# Designing a nanobody against the putative chaperone CsaA

The target is the bacterial putative chaperone CsaA: MTPFEAFNEVDIRIGEVVRVELNEKANKPAYKFWINFGELGEKTTSAQYTKLYSPEELVGQQVVCAVNLGSRKIAGFTSEVLMLGVDRAPGEVVYLTTERPVALGSKIF

The starting nanobody, numbered sequentially along its chain: DVQLVESGGGLVQPGGSLRLSCAASGFLDNIAAMSWFRQAPGKEREFIGAIALWSGSTYYADSEKGRFTISRDNSKNTLYLQMNSLRPEDTAVYYCAALERRRPGELRPRFYWGQGTLVTVSS

Co-folded model of the target and the binder:
Amino acid sequence: MTPFEAFNEVDIRIGEVVRVELNEKANKPAYKFWINFGELGEKTTSAQYTKLYSPEELVGQQVVCAVNLGSRKIAGFTSEVLMLGVDRAPGEVVYLTTERPVALGSKIF
Amino acid sequence: DVQLVESGGGLVQPGGSLRLSCAASGFLDNIAAMSWFRQAPGKEREFIGAIALWSGSTYYADSEKGRFTISRDNSKNTLYLQMNSLRPEDTAVYYCAALERRRPGELRPRFYWGQGTLVTVSS
């Protein structure tokens, strides 16, 4: 499989954060996210975005997620997607977003 | 430059209901959510809930589930908070807030705030 073919196998979509709660059972500080992907439905993840953001700053934001990597259970919470982010410093994860709002479920290419 | 003006606060008896309004004006194209907060005397400002503007999905803080309902009239750019079964501990200044999408070059999203409307729950 070429790198290009491998990239095309990962399904990356835009969703809107609709609910955020602290994942109190996680070993490292993490939030539980509920994310609306439009016609793809609502999906969940646990991710370590607690250092830079409060839940009220995240609800309504559009985020970039890989949606086909398989589900995992993390501290009793199901992670159906990977919310893509970048470390700006150790533990300071910033989420990826689009330059302007787009339709939910829009595919990244 | 978003402006938010709350209205509908006042004195209400315990067990009563009250509906707050928040009129939004200005440049709203970059707003991700609209939210309600409150601040009781001597306490920190408390998040009540939000509506995500793209989908219209509502989210409430766990402590406020069941008594408060957030809704929006898109044609008037107006956010509402319906409060039922009010208690004396609900006495606070209630703030409307608009959450901006995080902009390039900014670490955190910005909130625009209204001036607040006072709700007093007392016999």

All structures and outcomes here come from computation, and none was measured in an experiment.

1. The first design makes the replacement S57R in CDR2, where the binder's Ser57 rests against the target's Val18. Should you prioritize it when choosing which binders to make? There is no particular reason to, since predicted binding is about the same. Arg57 keeps the Val18 contact and adds a salt bridge to the target's Glu42. The new charge pair may only just repay the cost of holding a long, flexible side chain in place. The starting design remains the running best.

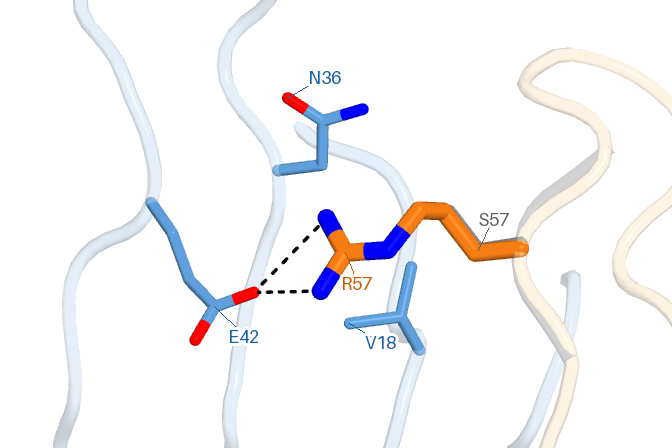
S57R is shown with the old side chain in gray, the new one in orange, and the target's Val18, Asn36 and Glu42 in blue. These views use one predicted model apiece and draw its polar contacts as dashes; the text counts only contacts that most of the models share.

2. The binder's Leu53, also in CDR2, only grazes the target's Glu16. Does L53N improve binding to the target? Yes, in the prediction it does. Asn53 lies just as lightly against Glu16, while the backbone of the binder's Arg102 loses a hydrogen bond to the target's Gln61, so the contacts do not explain the gain. A polar amide may simply be more at home than leucine beside a charged residue. L53N is carried forward in the running best.

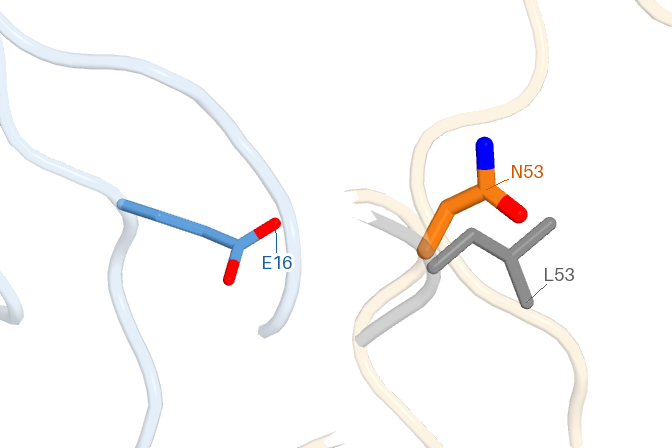
L53N is shown beside the target's Glu16.

3. In CDR3, the binder's Phe111 lies against the target's Glu56, and F111Y adds a hydroxyl to its ring. Up, down or flat: where does binding go? Down, as modelled. Tyr111 only brushes the target's Glu56 and Glu57, and the binder's Phe37 loses contact with Glu56. Binder Glu100 and Arg102 give up hydrogen bonds to target Gln61 and Tyr95, respectively, although Arg102 gains a salt bridge to Glu57 and a backbone hydrogen bond to Gln61. The hydroxyl seems to unseat the ring and shift the loop, and Phe111 stays.

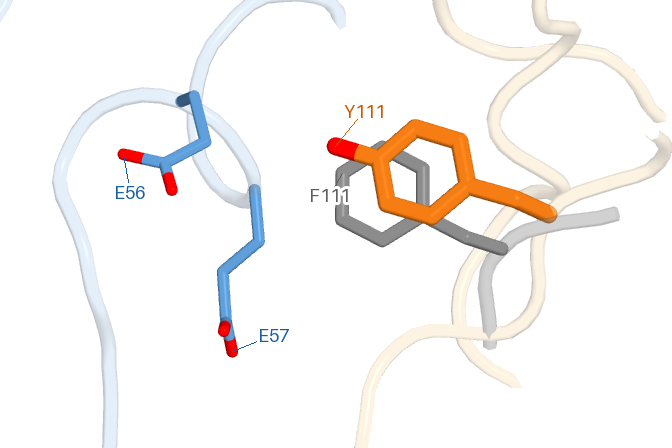
F111Y is shown with the target's Glu56 and Glu57.

4. The binder's Tyr59, in CDR2, leans on the target's Arg19 and Val59 and forms a hydrogen bond with the backbone of its Val20. Would you kindly say whether Y59R improves affinity? No, predicted affinity drops sharply. Arg59 still touches Arg19, but this brings positive charges together, and the Val59 contact and the hydrogen bond are gone. Repulsion and the loss of a well-fitted ring probably both contribute. The running best keeps Tyr59.

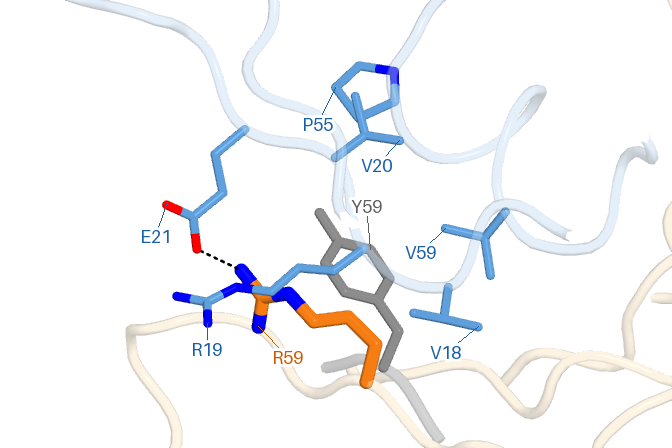
Y59R is shown among target residues including Arg19, Val20, Glu21 and Val59.

5. F111R puts a positive charge in place of the binder's Phe111, whose ring meets the target's Glu56. Can you tell whether binding gets worse or better? Worse, the prediction says. Arg111 makes only glancing contact with the target's Glu56 and Glu57 and forms no salt bridge. The binder's Arg101 and Arg102 gain hydrogen bonds, but its Ala32 parts from target Gln61 and its Pro109 from target Tyr53. Taken with F111Y, this suggests that a plain nonpolar ring sits best here despite the acidic neighbors. The replacement is set aside.

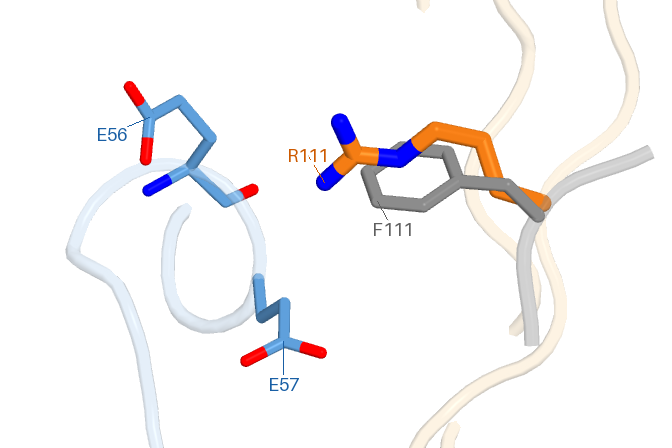
F111R is shown with the target's Glu56 and Glu57.

6. The binder's Ser55, in CDR2, forms hydrogen bonds to the target's Glu16 through its backbone and its hydroxyl. Should S55L be a priority for making? No, move it down the queue, because predicted binding falls. Leu55 keeps the backbone bond and reaches the target's Asn36 and Leu104, and the binder's Tyr59 settles against target Val20. Leucine has no hydroxyl, however, and the added contact apparently cannot make up for the lost side-chain bond. Ser55 is retained.

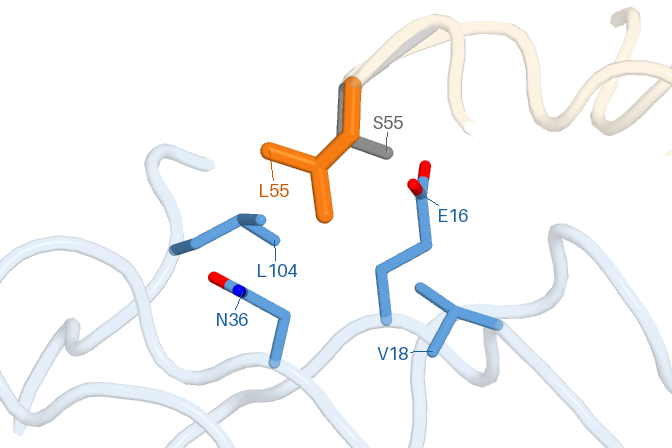
S55L is shown with the target's Glu16, Val18, Asn36 and Leu104.

7. In CDR3, the binder's Arg108 forms a salt bridge with the target's Glu57. Does R108V improve binding? No, it makes modelled binding worse. The short, uncharged Val108 hardly reaches Glu57, and the binder's Arg102 loses its hydrogen bond to the backbone of target Tyr95. Arginine's reach and charge probably help hold this stretch of the loop against the acidic helix. The running best keeps Arg108.

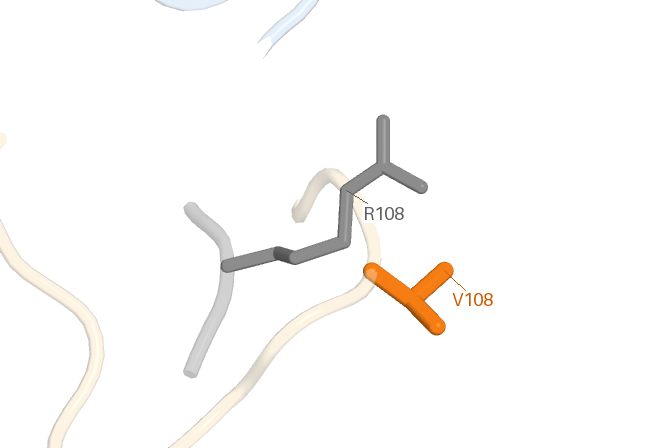
R108V is shown with the old binder laid onto the new pose.

8. The side chain of the binder's Arg102, in CDR3, donates a hydrogen bond to the backbone of the target's Tyr95. Is binding up, down or flat with R102M? Flat, by computation. Met102 loses that bond and only skims the target's Gln61 and Tyr95. The bond therefore seems to contribute little in this setting, perhaps because water can serve as a partner just as well. With no gain, the running best is unchanged.

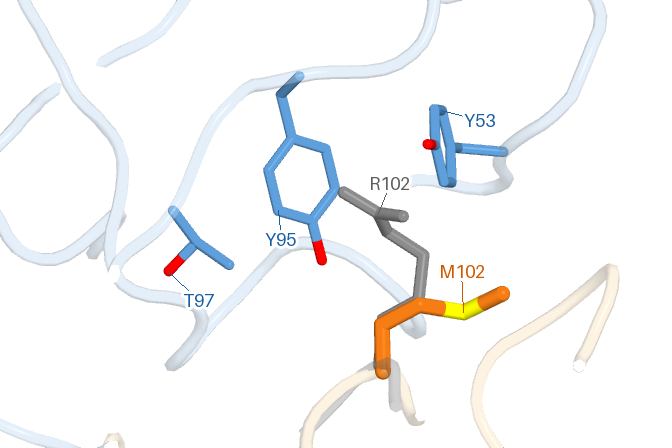
R102M is shown with the target's Tyr53, Tyr95 and Thr97.

9. The binder's Trp54, in CDR2, spreads across the target's Pro101, Val102, Ala103 and Leu104, while its backbone forms a hydrogen bond with target Glu16. Would you be so good as to judge whether W54F improves affinity? No, predicted affinity holds steady. Phe54 preserves the backbone bond and the nonpolar contacts, except the one with Ala103. A smaller ring appears to be enough for this patch, but it offers no advantage, so Trp54 stays.

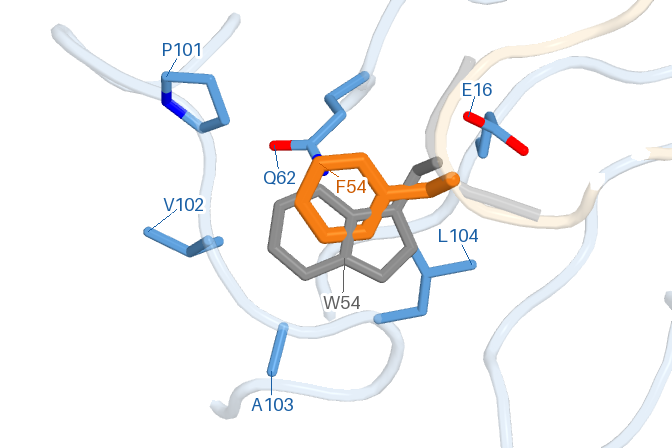
W54F is shown with target residues including Glu16, Pro101, Val102, Ala103 and Leu104.

10. S55I brings a branched hydrocarbon side chain to the binder's position 55, where serine forms hydrogen bonds with the target's Glu16. Would you expect binding to get worse or better? Worse, according to the prediction. Ile55 retains the backbone bond and presses against the target's Glu16, Asn36 and Leu104, but its side chain cannot donate a hydrogen bond. As with leucine, the likely cost is depriving a carboxylate of its polar partner. The design is not carried forward.

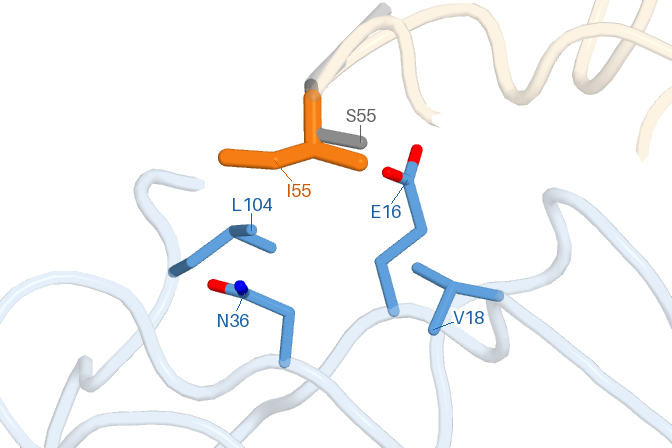
S55I is shown with the target's Glu16, Val18, Asn36 and Leu104.

11. W54H puts a smaller, more polar ring in place of the binder's Trp54, which covers the target from Pro101 to Leu104. Does this design deserve priority? Not especially, as computed binding is essentially unchanged. His54 touches only Leu104 in that stretch and keeps the backbone bond to target Glu16. Elsewhere, binder Tyr59 gains contact with target Val20, and binder Arg101 gains a hydrogen bond to target Gln62. With W54F, this suggests that the backbone bond may matter more than ring size, though the new contacts could be compensating. The running best keeps Trp54.

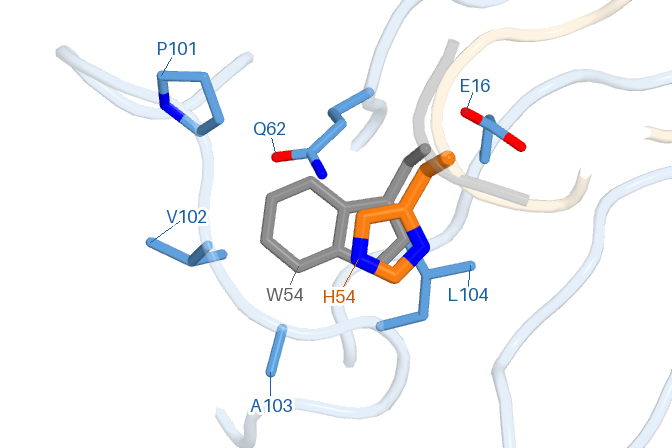
W54H is shown with target residues including Glu16, Gln62, Pro101 and Leu104.

12. S55K exchanges the binder's Ser55, with its hydrogen bonds to the target's Glu16, for a positively charged lysine. Does it improve binding? No, predicted binding is far worse. Lys55 rests on the target's Leu104 and makes neither a salt bridge nor even the backbone bond with Glu16. The binder's Ala52 also loses contact with Glu16, and its Trp54 loses its backbone bond there. The long side chain seems to displace CDR2 from the glutamate, which would explain a heavier penalty than for leucine or isoleucine. Ser55 stays.

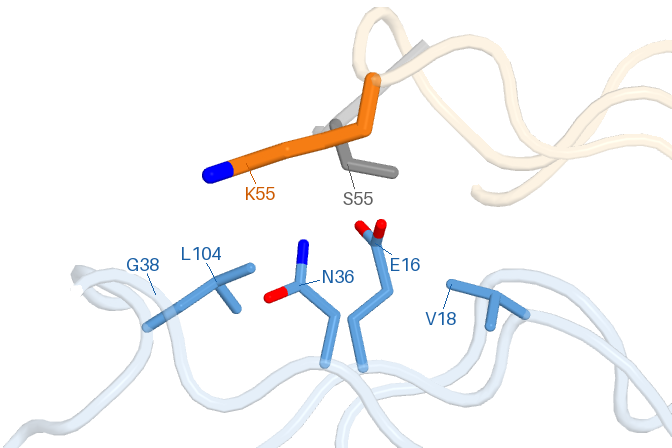
S55K is shown with target residues including Glu16, Asn36 and Leu104.

13. The binder's Ala52, in CDR2, sits against the target's Glu16. Up, down or flat: how does A52P affect binding? Up, as predicted. Pro52 keeps that contact and extends to the target's Val18 and Val59. Binder Ser55 gains a hydrogen bond to target Asn36 and binder Tyr59 meets target Val20, while binder Ser57 eases away from Val18. Proline's ring probably fills a small nonpolar space and may also steady the loop. A52P joins L53N in the running best.

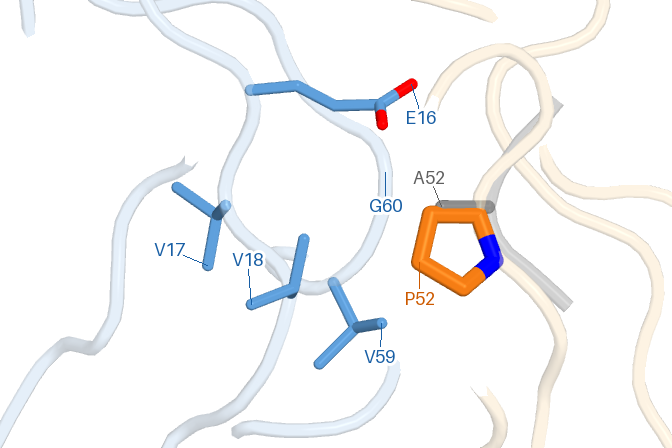
A52P is shown with target residues including Glu16, Val18 and Val59.

14. In CDR3, the binder's Arg101 forms hydrogen bonds with the target's Thr97 and Thr98 and lies along its Arg100 and Pro101. Might I ask whether R101L improves affinity? Yes, modelled affinity improves. Leu101 keeps only the contact with Pro101, but the rest of the loop engages more closely. The binder's Arg102 side chain and Leu107 backbone gain hydrogen bonds to target Tyr53, and its Pro109 reaches target Gln61. The benefit may come from this resettling, or from removing a positive charge beside the target's Arg100. R101L is added to the running best.

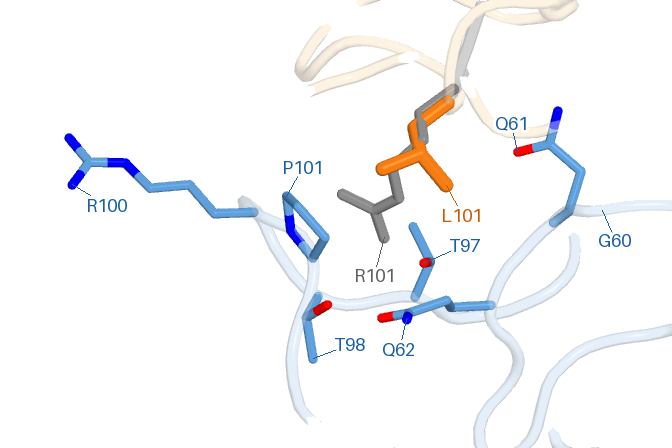
R101L is shown with target residues including Thr97, Thr98, Arg100 and Pro101.

15. The binder's Ser57 now has only faint contact with the target's Val18, and S57T gives it an extra methyl group. Can you say whether binding gets worse or better? Most likely neither, going by the prediction. Thr57 touches Val18 just as lightly. Since arginine is also neutral here in an earlier design, the position probably lies at a tolerant edge of the interface. The running best keeps Ser57.

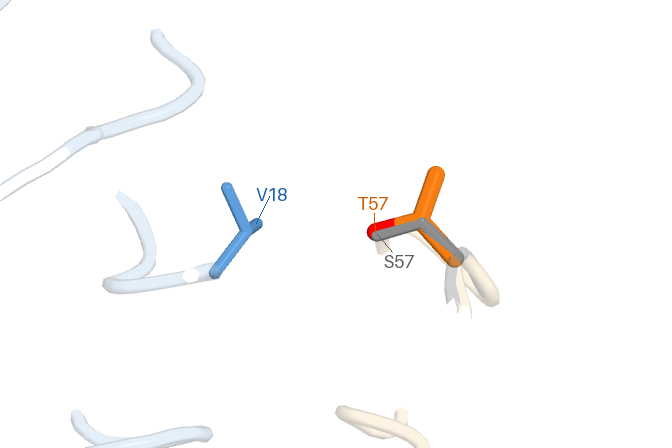
S57T is shown beside the target's Val18.

16. The binder's Pro109, in CDR3, touches the target's Tyr53, Glu57 and Gln61. Should you put P109S ahead of the running best? No, predicted binding falls. Ser109 forms a hydrogen bond with Gln61 but gives up proline's close fit, and the binder's Leu107 loses its backbone bond to Tyr53. The ring probably supplies both contact surface and a loop shape that a flexible serine cannot maintain. Pro109 is retained.

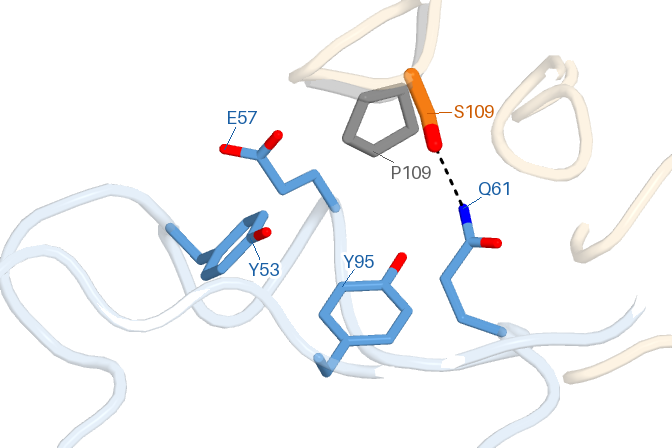
P109S is shown with the target's Tyr53, Glu57, Gln61 and Tyr95.

The best design overall carries A52P, L53N and R101L. It is predicted to bind far better than the starting nanobody, and its interface is modelled with confidence.

Its sequence is: DVQLVESGGGLVQPGGSLRLSCAASGFLDNIAAMSWFRQAPGKEREFIGAIPNWSGSTYYADSEKGRFTISRDNSKNTLYLQMNSLRPEDTAVYYCAALELRRPGELRPRFYWGQGTLVTVSS

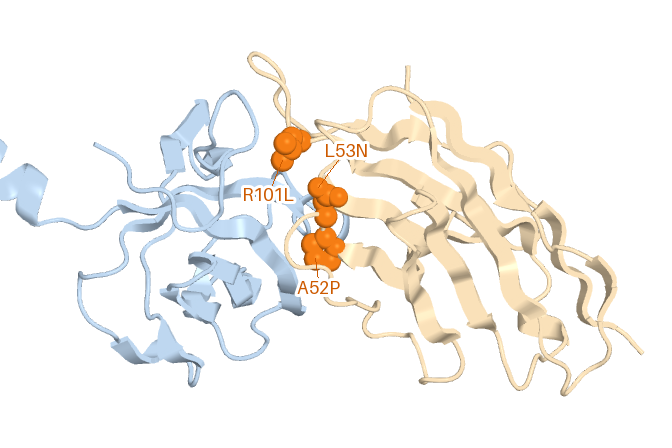
The whole final complex is shown with the target in pale blue, the binder in pale orange, and the side chains changed by A52P, L53N and R101L as orange spheres.

The predictions favor a binder whose CDR2 gathers around the target's Glu16, with backbone hydrogen bonds from binder positions 53 to 55 and a small hydroxyl side chain at 55. Proline suits position 52, beside the target's Val18 and Val59, and asparagine is preferred to leucine at 53. The binder's Tyr59 offers a ring to target Arg19 and Val59 and a hydroxyl to the Val20 backbone. Binder position 54 accepts each ring tried, and position 57 is similarly forgiving.

In CDR3, the predictions favor leucine at 101 against the target's Pro101, arginine at 108 to pair with its Glu57, and proline at 109 against its Tyr53, Glu57 and Gln61. Phenylalanine at 111 joins the framework's Phe37 and Phe47 around the target's Glu56. Methionine is tolerated at binder position 102, though it is tried only before Arg102 gains its bond to target Tyr53.

In the binder, the predictions argue against bulky side chains at 55, especially lysine, and against arginine at 59, near the target's Arg19. They also disfavor valine at 108, serine at 109, and tyrosine or arginine at 111. A nearby glutamate on this target is not reason enough to add a positive charge, since the modelled interface seems to depend more on keeping the loops well seated.